# Mutating a nanobody against a Blautia Hpt domain-containing protein

The target is an Hpt domain-containing protein from Blautia, possibly a single domain of it: MNLAECYGEMGADYQGTMQRLCSEKLIERIVLKFLEDPSFGQLQEGLEMHNHQQAFQAAHTLKGISQNLGFTKLGEASAELTDSLRKALDSTAYVQFEQVKSEYTTAIRTIEKYREGK

The starting binder is a nanobody (VHH) of 124 residues: QVQLQESGGGLEQAGDSLRLSCAASGLISGNAIIGWFRQAPGKEREFVAYIRGITDGTYYTNSVKGRFTISRDNAKNTVYLQMNSLKPEDTAVYYCARRKPGVSGVGAEDFDYWGQGTQVTVSS

Predicted complex (target, then binder):
Amino acid sequence: MNLAECYGEMGADYQGTMQRLCSEKLIERIVLKFLEDPSFGQLQEGLEMHNHQQAFQAAHTLKGISQNLGFTKLGEASAELTDSLRKALDSTAYVQFEQVKSEYTTAIRTIEKYREGK
Amino acid sequence: QVQLQESGGGLEQAGDSLRLSCAASGLISGNAIIGWFRQAPGKEREFVAYIRGITDGTYYTNSVKGRFTISRDNAKNTVYLQMNSLKPEDTAVYYCARRKPGVSGVGAEDFDYWGQGTQVTVSS
């Protein structure tokens, strides 16, 4: 599948991302690099260790990366979690994390499929 | 602290099959990448395969594609390497390790928490 189809499969905004970044080669490079971005792992670890600062910083970083890449669903889930973590590390954050994990898993799986089909 | 331990090595004939296990203990996040490496006598450790925990996505070095399958069992916190159609050149000590967060390579320097290794010997 091509890059536009990869975005379509994950429900992401390819057109908006292309308008912002103006280069399919740049988008592809950043999308493949996202596979190795540590933010989700740092978020998960922060929550498991009850490290509020680490969890907040990681969620905020994941939100920013997701928005820049046009990963609409992951960006929205990450933004909601970031807003909650800005206030407190409590049960709301742990519930919201499950949606972030679901959207992250979908994104990574789709990008892996794209990479293997190249 | 994370600890990895390999098992299942042995002496096989060319064409045989063998399954290696990598048991993990300690904190391993679901997005971790666990890989297998091998080291033949007098050579450096070389990458064989990895699996990404969160997706079960796999990646293989060319010399083992179609012959080796990496898989995992979340309930047992264990990663497997199924080795089919074994060749004498597969003779090595096999190690499992975790890829460091934030790296994209498959070199030995990109992995940590190495197990002790398990010997696989394939005779012709």

Residues are numbered sequentially along each chain, not by an antibody scheme. All structures and binding effects here are computed estimates that only experiments could confirm.

## The site

The nanobody sits on a helical surface where the target's Leu35, Phe40, Tyr104 and Ile108 lie among many charged side chains.

In the binder's CDR1, Leu27 touches target Met49, and the Gly30 backbone hydrogen-bonds to Gln44. In CDR2, Tyr50 hydrogen-bonds to target Arg115, while Arg52, Ile54 and Thr55 spread across the hydrophobic residues and nearby glutamates. From CDR3, Arg99 forms a salt bridge with target Glu36, which Ser104 also touches.

Each variant is made from the best design so far, called the working design, and compared with it.

## Phenylalanine in place of Thr55

The binder's Thr55 rests against target Ile108 and Arg109 and hydrogen-bonds to Glu112. With phenylalanine here, the predicted grip on the target is far looser than before.

No reliable bound arrangement emerges, so there are no new contacts to inspect. The ring may be too bulky for a spot that accommodates threonine. Thr55 stays.

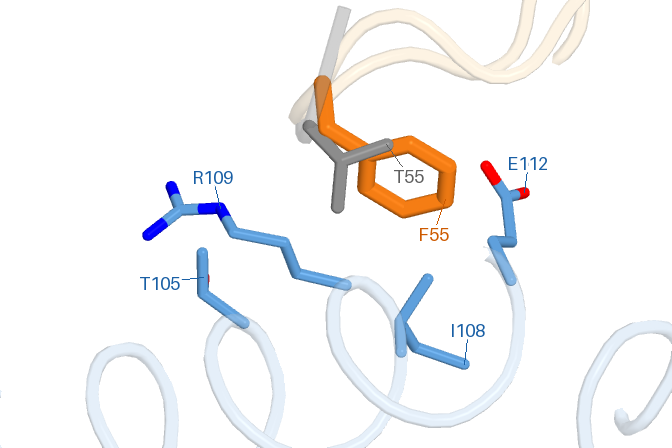
Phenylalanine in place of Thr55 near Ile108, Arg109 and Glu112, with the old side chain gray, the new one orange and target residues blue. In every panel, a dashed line is a polar contact in that particular model; only those that persist from model to model count as bonds in the text.

## Proline in place of Ser104

Ser104, in the binder's CDR3, touches target Glu36. Proline makes essentially no difference to predicted complex formation.

It touches Glu36 just as serine does, which suggests that neither the hydroxyl nor a flexible backbone matters much here. The working design keeps serine.

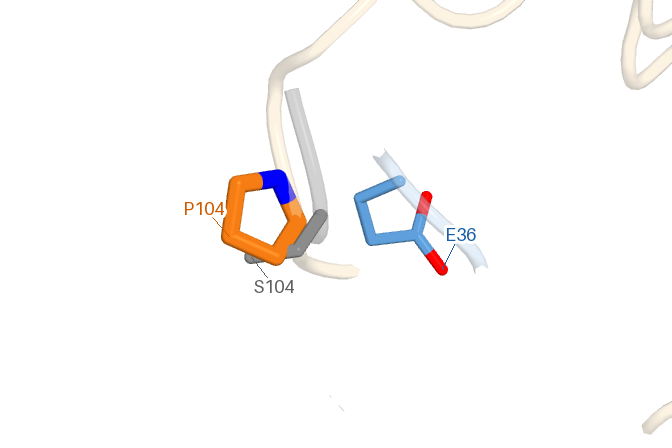
Proline in place of Ser104, shown with target Glu36.

## Leucine in place of Gly53

Gly53, in the binder's CDR2, has no lasting contact with the target. Carrying leucine here, the binder is expected to attach more firmly.

Leucine makes no lasting contact either, so the contacts do not explain the gain. Glycine is unusually flexible, and replacing it may steady the loop between Arg52 and Ile54. This variant becomes the working design.

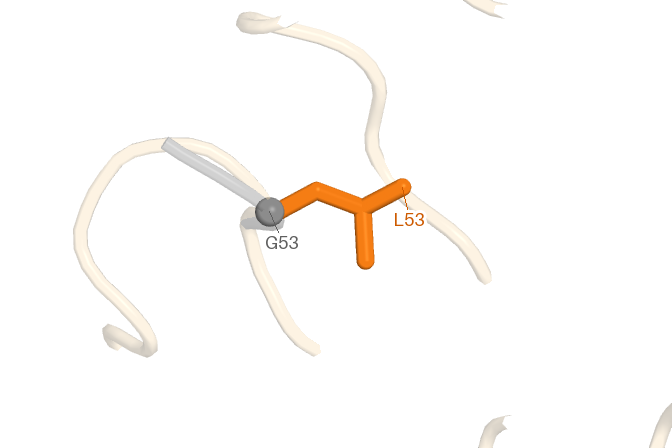
Leucine in place of Gly53, with no target residue near enough to draw.

## Asparagine in place of Arg52

The binder's Arg52 forms salt bridges with target Glu36 and Glu112 and hydrogen-bonds to the Leu35 backbone, although it also lies near the like-charged Arg115. Were the binder to take on asparagine, the predicted result would be a large loss of binding.

The complex cannot be modelled with confidence. Arginine's length and positive charge probably let it link acids on separate helices, and short, neutral asparagine offers neither. Arg52 stays.

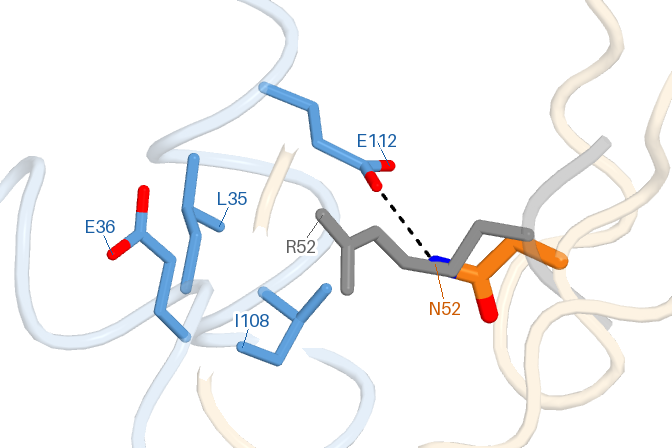
Asparagine in place of Arg52, shown with target Leu35, Glu36, Ile108 and Glu112.

## Glycine in place of Ile54

The binder's Ile54 nestles against target Phe40, Tyr104 and Thr105. The glycine variant's computed grip is much looser than before.

Its position on the target is uncertain. Removing the side chain presumably uncovers a largely hydrophobic patch and may also slacken the loop. The working design keeps isoleucine.

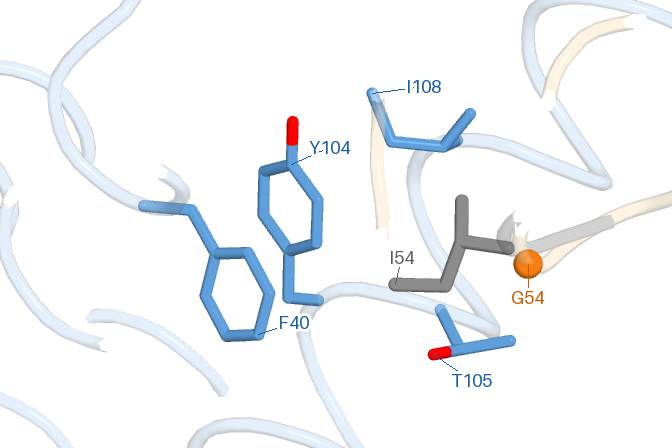
Glycine in place of Ile54, shown with target Phe40, Tyr104, Thr105 and Ile108.

## Glutamate in place of Thr55

In the working design, Thr55 lies against target Ile108, Arg109 and Glu112, hydrogen-bonding to the last. The predicted consequence of glutamate is a large loss in complex formation.

No dependable model of the complex results. Like phenylalanine, glutamate is larger than threonine, and repulsion from Glu112 could outweigh any attraction to Arg109. The mutation is dropped.

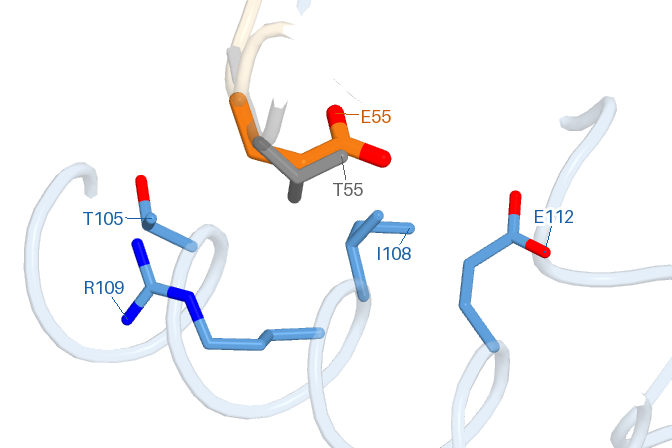
Glutamate in place of Thr55, shown with target Ile108, Arg109 and Glu112.

## Proline in place of Arg52

The binder's Arg52 links target Glu36, Glu112 and the Leu35 backbone. Carrying proline instead, the binder is predicted to attach far less firmly.

There is no trustworthy bound structure. Proline restricts the backbone, but since asparagine also fares badly, the simplest inference is that arginine's charge and reach are missed. Arg52 is retained.

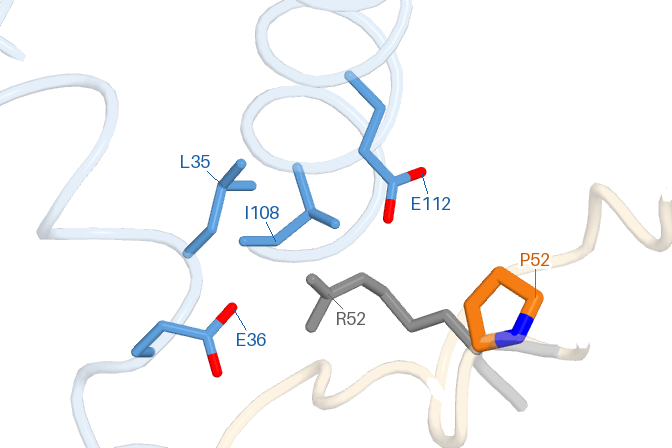
Proline in place of Arg52, shown with target Leu35, Glu36, Ile108 and Glu112.

## Tryptophan in place of Thr55

The binder's Thr55 touches target Ile108 and Arg109 and hydrogen-bonds to Glu112. Substituting tryptophan would bring a large loss of predicted binding.

Tryptophan still hydrogen-bonds to Glu112 and lies against it, Arg109 and Lys113, but leaves Ile108. Elsewhere, binder Arg52 gains close contact with Glu112, and Ile54 with Ile108. These contacts do not account for the loss, though the large ring may disturb how CDR2 sits. Thr55 stays.

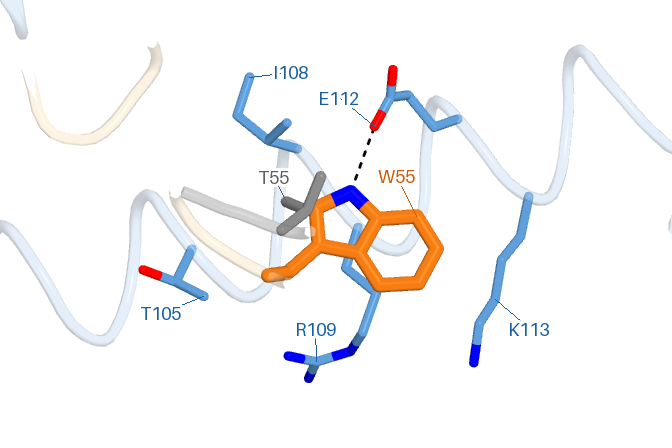
Tryptophan in place of Thr55, shown with target Ile108, Arg109, Glu112 and Lys113.

## Valine in place of Ala32

Ala32, in the binder's CDR1, makes no consistent contact with the target. The valine variant's modelled grip is tighter than before.

Valine has no consistent contact either, but binder Ser29 gains a hydrogen bond to target Glu48. The branched side chain may help hold CDR1 in a shape that presents this serine. Val32 joins Leu53 in the working design.

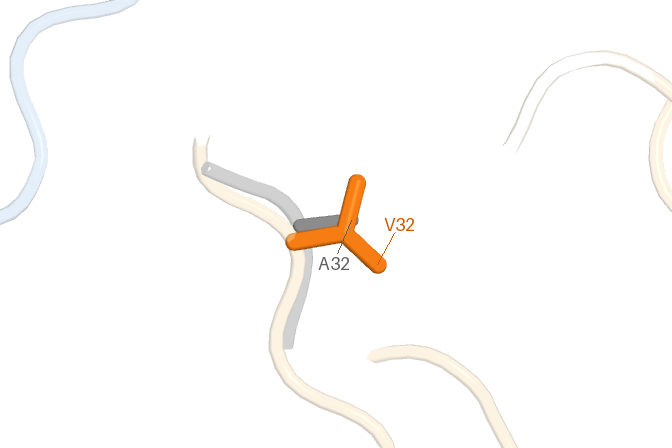
Valine in place of Ala32, with no target residue close enough to appear.

## Tyrosine in place of Thr55

The binder's Thr55 still sits against target Ile108 and Arg109, hydrogen-bonded to Glu112. With tyrosine, predicted complex formation suffers greatly.

Tyrosine keeps these interactions, and both it and Arg52 now press against Glu112, but binder Ser29 loses its hydrogen bond to Glu48. Evidently, preserving the bond to Glu112 is not enough. Phenylalanine, glutamate, tryptophan and tyrosine are all larger than threonine, making size the likeliest shared problem. The mutation is set aside.

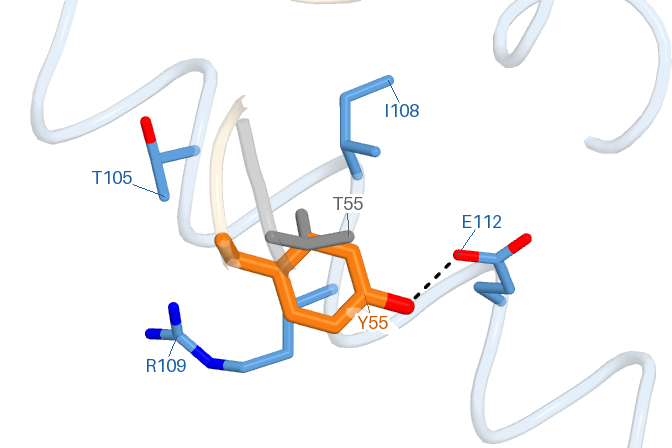
Tyrosine in place of Thr55, shown with target Ile108, Arg109 and Glu112.

## Glutamate in place of Leu27

In the working design, Leu27 of CDR1 leans on target Glu45. Carrying glutamate here, the binder is expected to attach much less firmly.

The new side chain makes no lasting contact with the target. Its negative charge is probably repelled by Glu45 and nearby Glu48, and leucine's nonpolar contact is lost too. Leu27 stays.

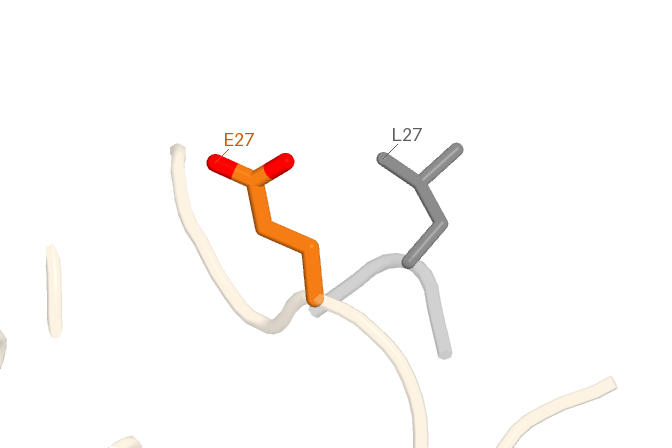
Glutamate in place of Leu27, with the old binder laid onto the new pose and no target residue near enough to draw.

## Glutamine in place of Gly30

The binder's Gly30 hydrogen-bonds through its backbone to target Gln44. Were glutamine to replace it, the predicted result would be a loss of binding.

Glutamine keeps that bond, lies against Gln44 and adds hydrogen bonds to Gln44 and Lys101. However, binder Ser29 gives up its bond to Glu48 while gaining contact with Gly41, and binder Asn31 loses its bond to the Leu35 backbone. Making room for a side chain seems to shift the loop, costing more than it gains. Gly30 remains.

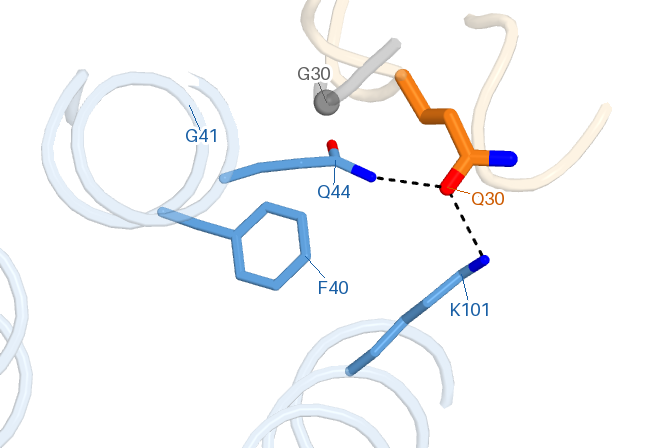
Glutamine in place of Gly30, shown with target Gly41, Gln44 and Lys101.

## Lysine in place of Ser29

The binder's Ser29 touches target Gln44 and hydrogen-bonds to Glu48. The lysine variant's predicted grip is looser than before.

Lysine forms a salt bridge with Glu48 but no longer touches Gln44. Surface salt bridges compete with water, and this one may not repay the cost of restraining a long, flexible side chain. The working design keeps serine.

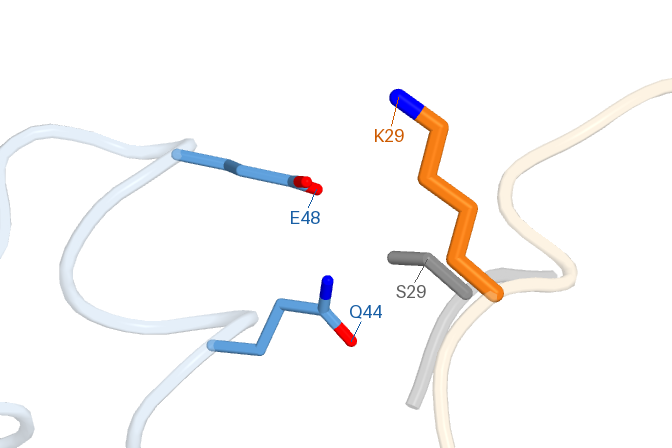
Lysine in place of Ser29, shown with target Gln44 and Glu48.

## Tyrosine in place of Leu27

The binder's Leu27 rests on target Glu45. Tyrosine leaves computed complex formation about the same.

It lies against Glu48 instead and hydrogen-bonds to it, apparently an even trade. Taken with the glutamate variant, this suggests that the position tolerates different large, uncharged side chains but not an acid. Leucine is kept.

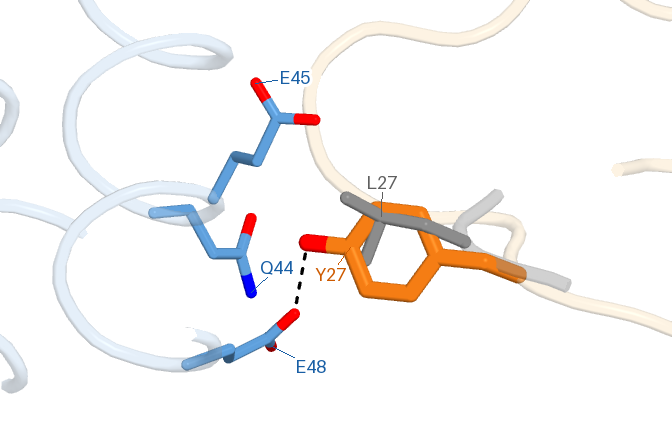
Tyrosine in place of Leu27, shown with target Gln44, Glu45 and Glu48.

## Tyrosine in place of Gly57

Gly57, in the binder's CDR2, only grazes target Glu112. Carrying tyrosine here, the binder is predicted to attach more firmly.

Tyrosine settles against Glu112. It probably fills space that glycine leaves empty, extending the contact surface while Arg52 and Thr55 keep their bonds to the same glutamate. The mutation enters the working design.

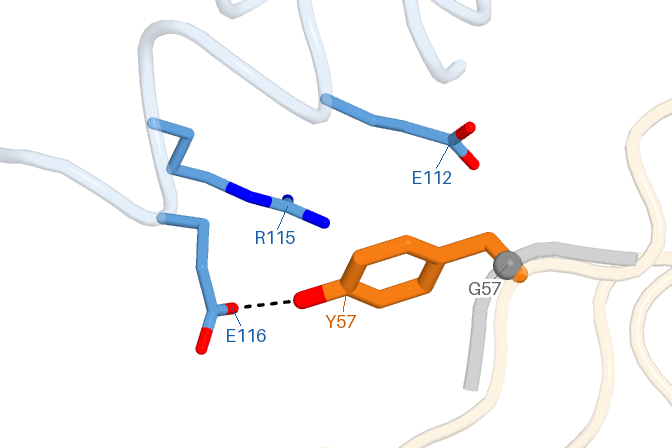
Tyrosine in place of Gly57, shown with target Glu112, Arg115 and Glu116.

## The final design

The best design combines valine in place of Ala32, leucine in place of Gly53 and tyrosine in place of Gly57. It is predicted to bind far better than the starting nanobody, and its interface is modelled with confidence.

Its sequence is: QVQLQESGGGLEQAGDSLRLSCAASGLISGNVIIGWFRQAPGKEREFVAYIRLITDYTYYTNSVKGRFTISRDNAKNTVYLQMNSLKPEDTAVYYCARRKPGVSGVGAEDFDYWGQGTQVTVSS

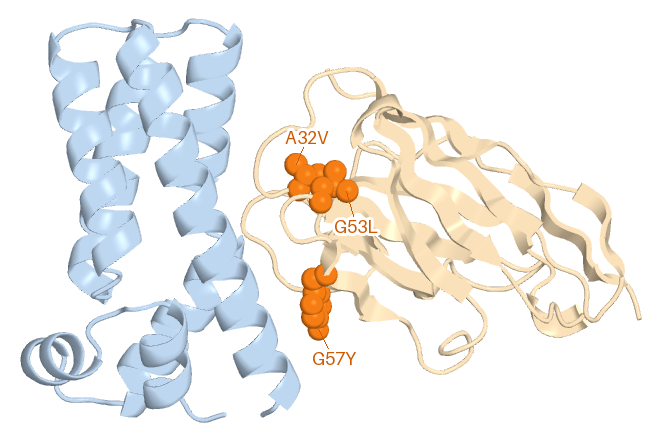
The whole final complex, with the target pale blue, the binder pale orange and the side chains that differ from the start as orange spheres.

## What this target wants from a binder

The predictions favor an interface centered on the binder's CDR2. Position 52 calls for arginine's reach and charge, linking target Glu36 and Glu112, and position 54 for a hydrophobic side chain against Phe40 and Tyr104. Compact threonine suits position 55, whereas position 57 has room for an aromatic ring against Glu112. Arg99 of CDR3 also pairs with Glu36, though no variant tests it.

In CDR1, they favor a large, uncharged residue at 27, serine at 29 facing target Glu48, and glycine at 30 beside Gln44. These accompany Asn31, which hydrogen-bonds to target Tyr104 and the Leu35 backbone. Valine at 32 and leucine at 53 help without steady target contact, perhaps by shaping their loops.

The predictions argue against removing the side chains of Arg52 or Ile54, enlarging Thr55 or placing an acid at 27. They also caution against trading the small residues at 29 and 30 for long ones, even when a new salt bridge or hydrogen bond appears.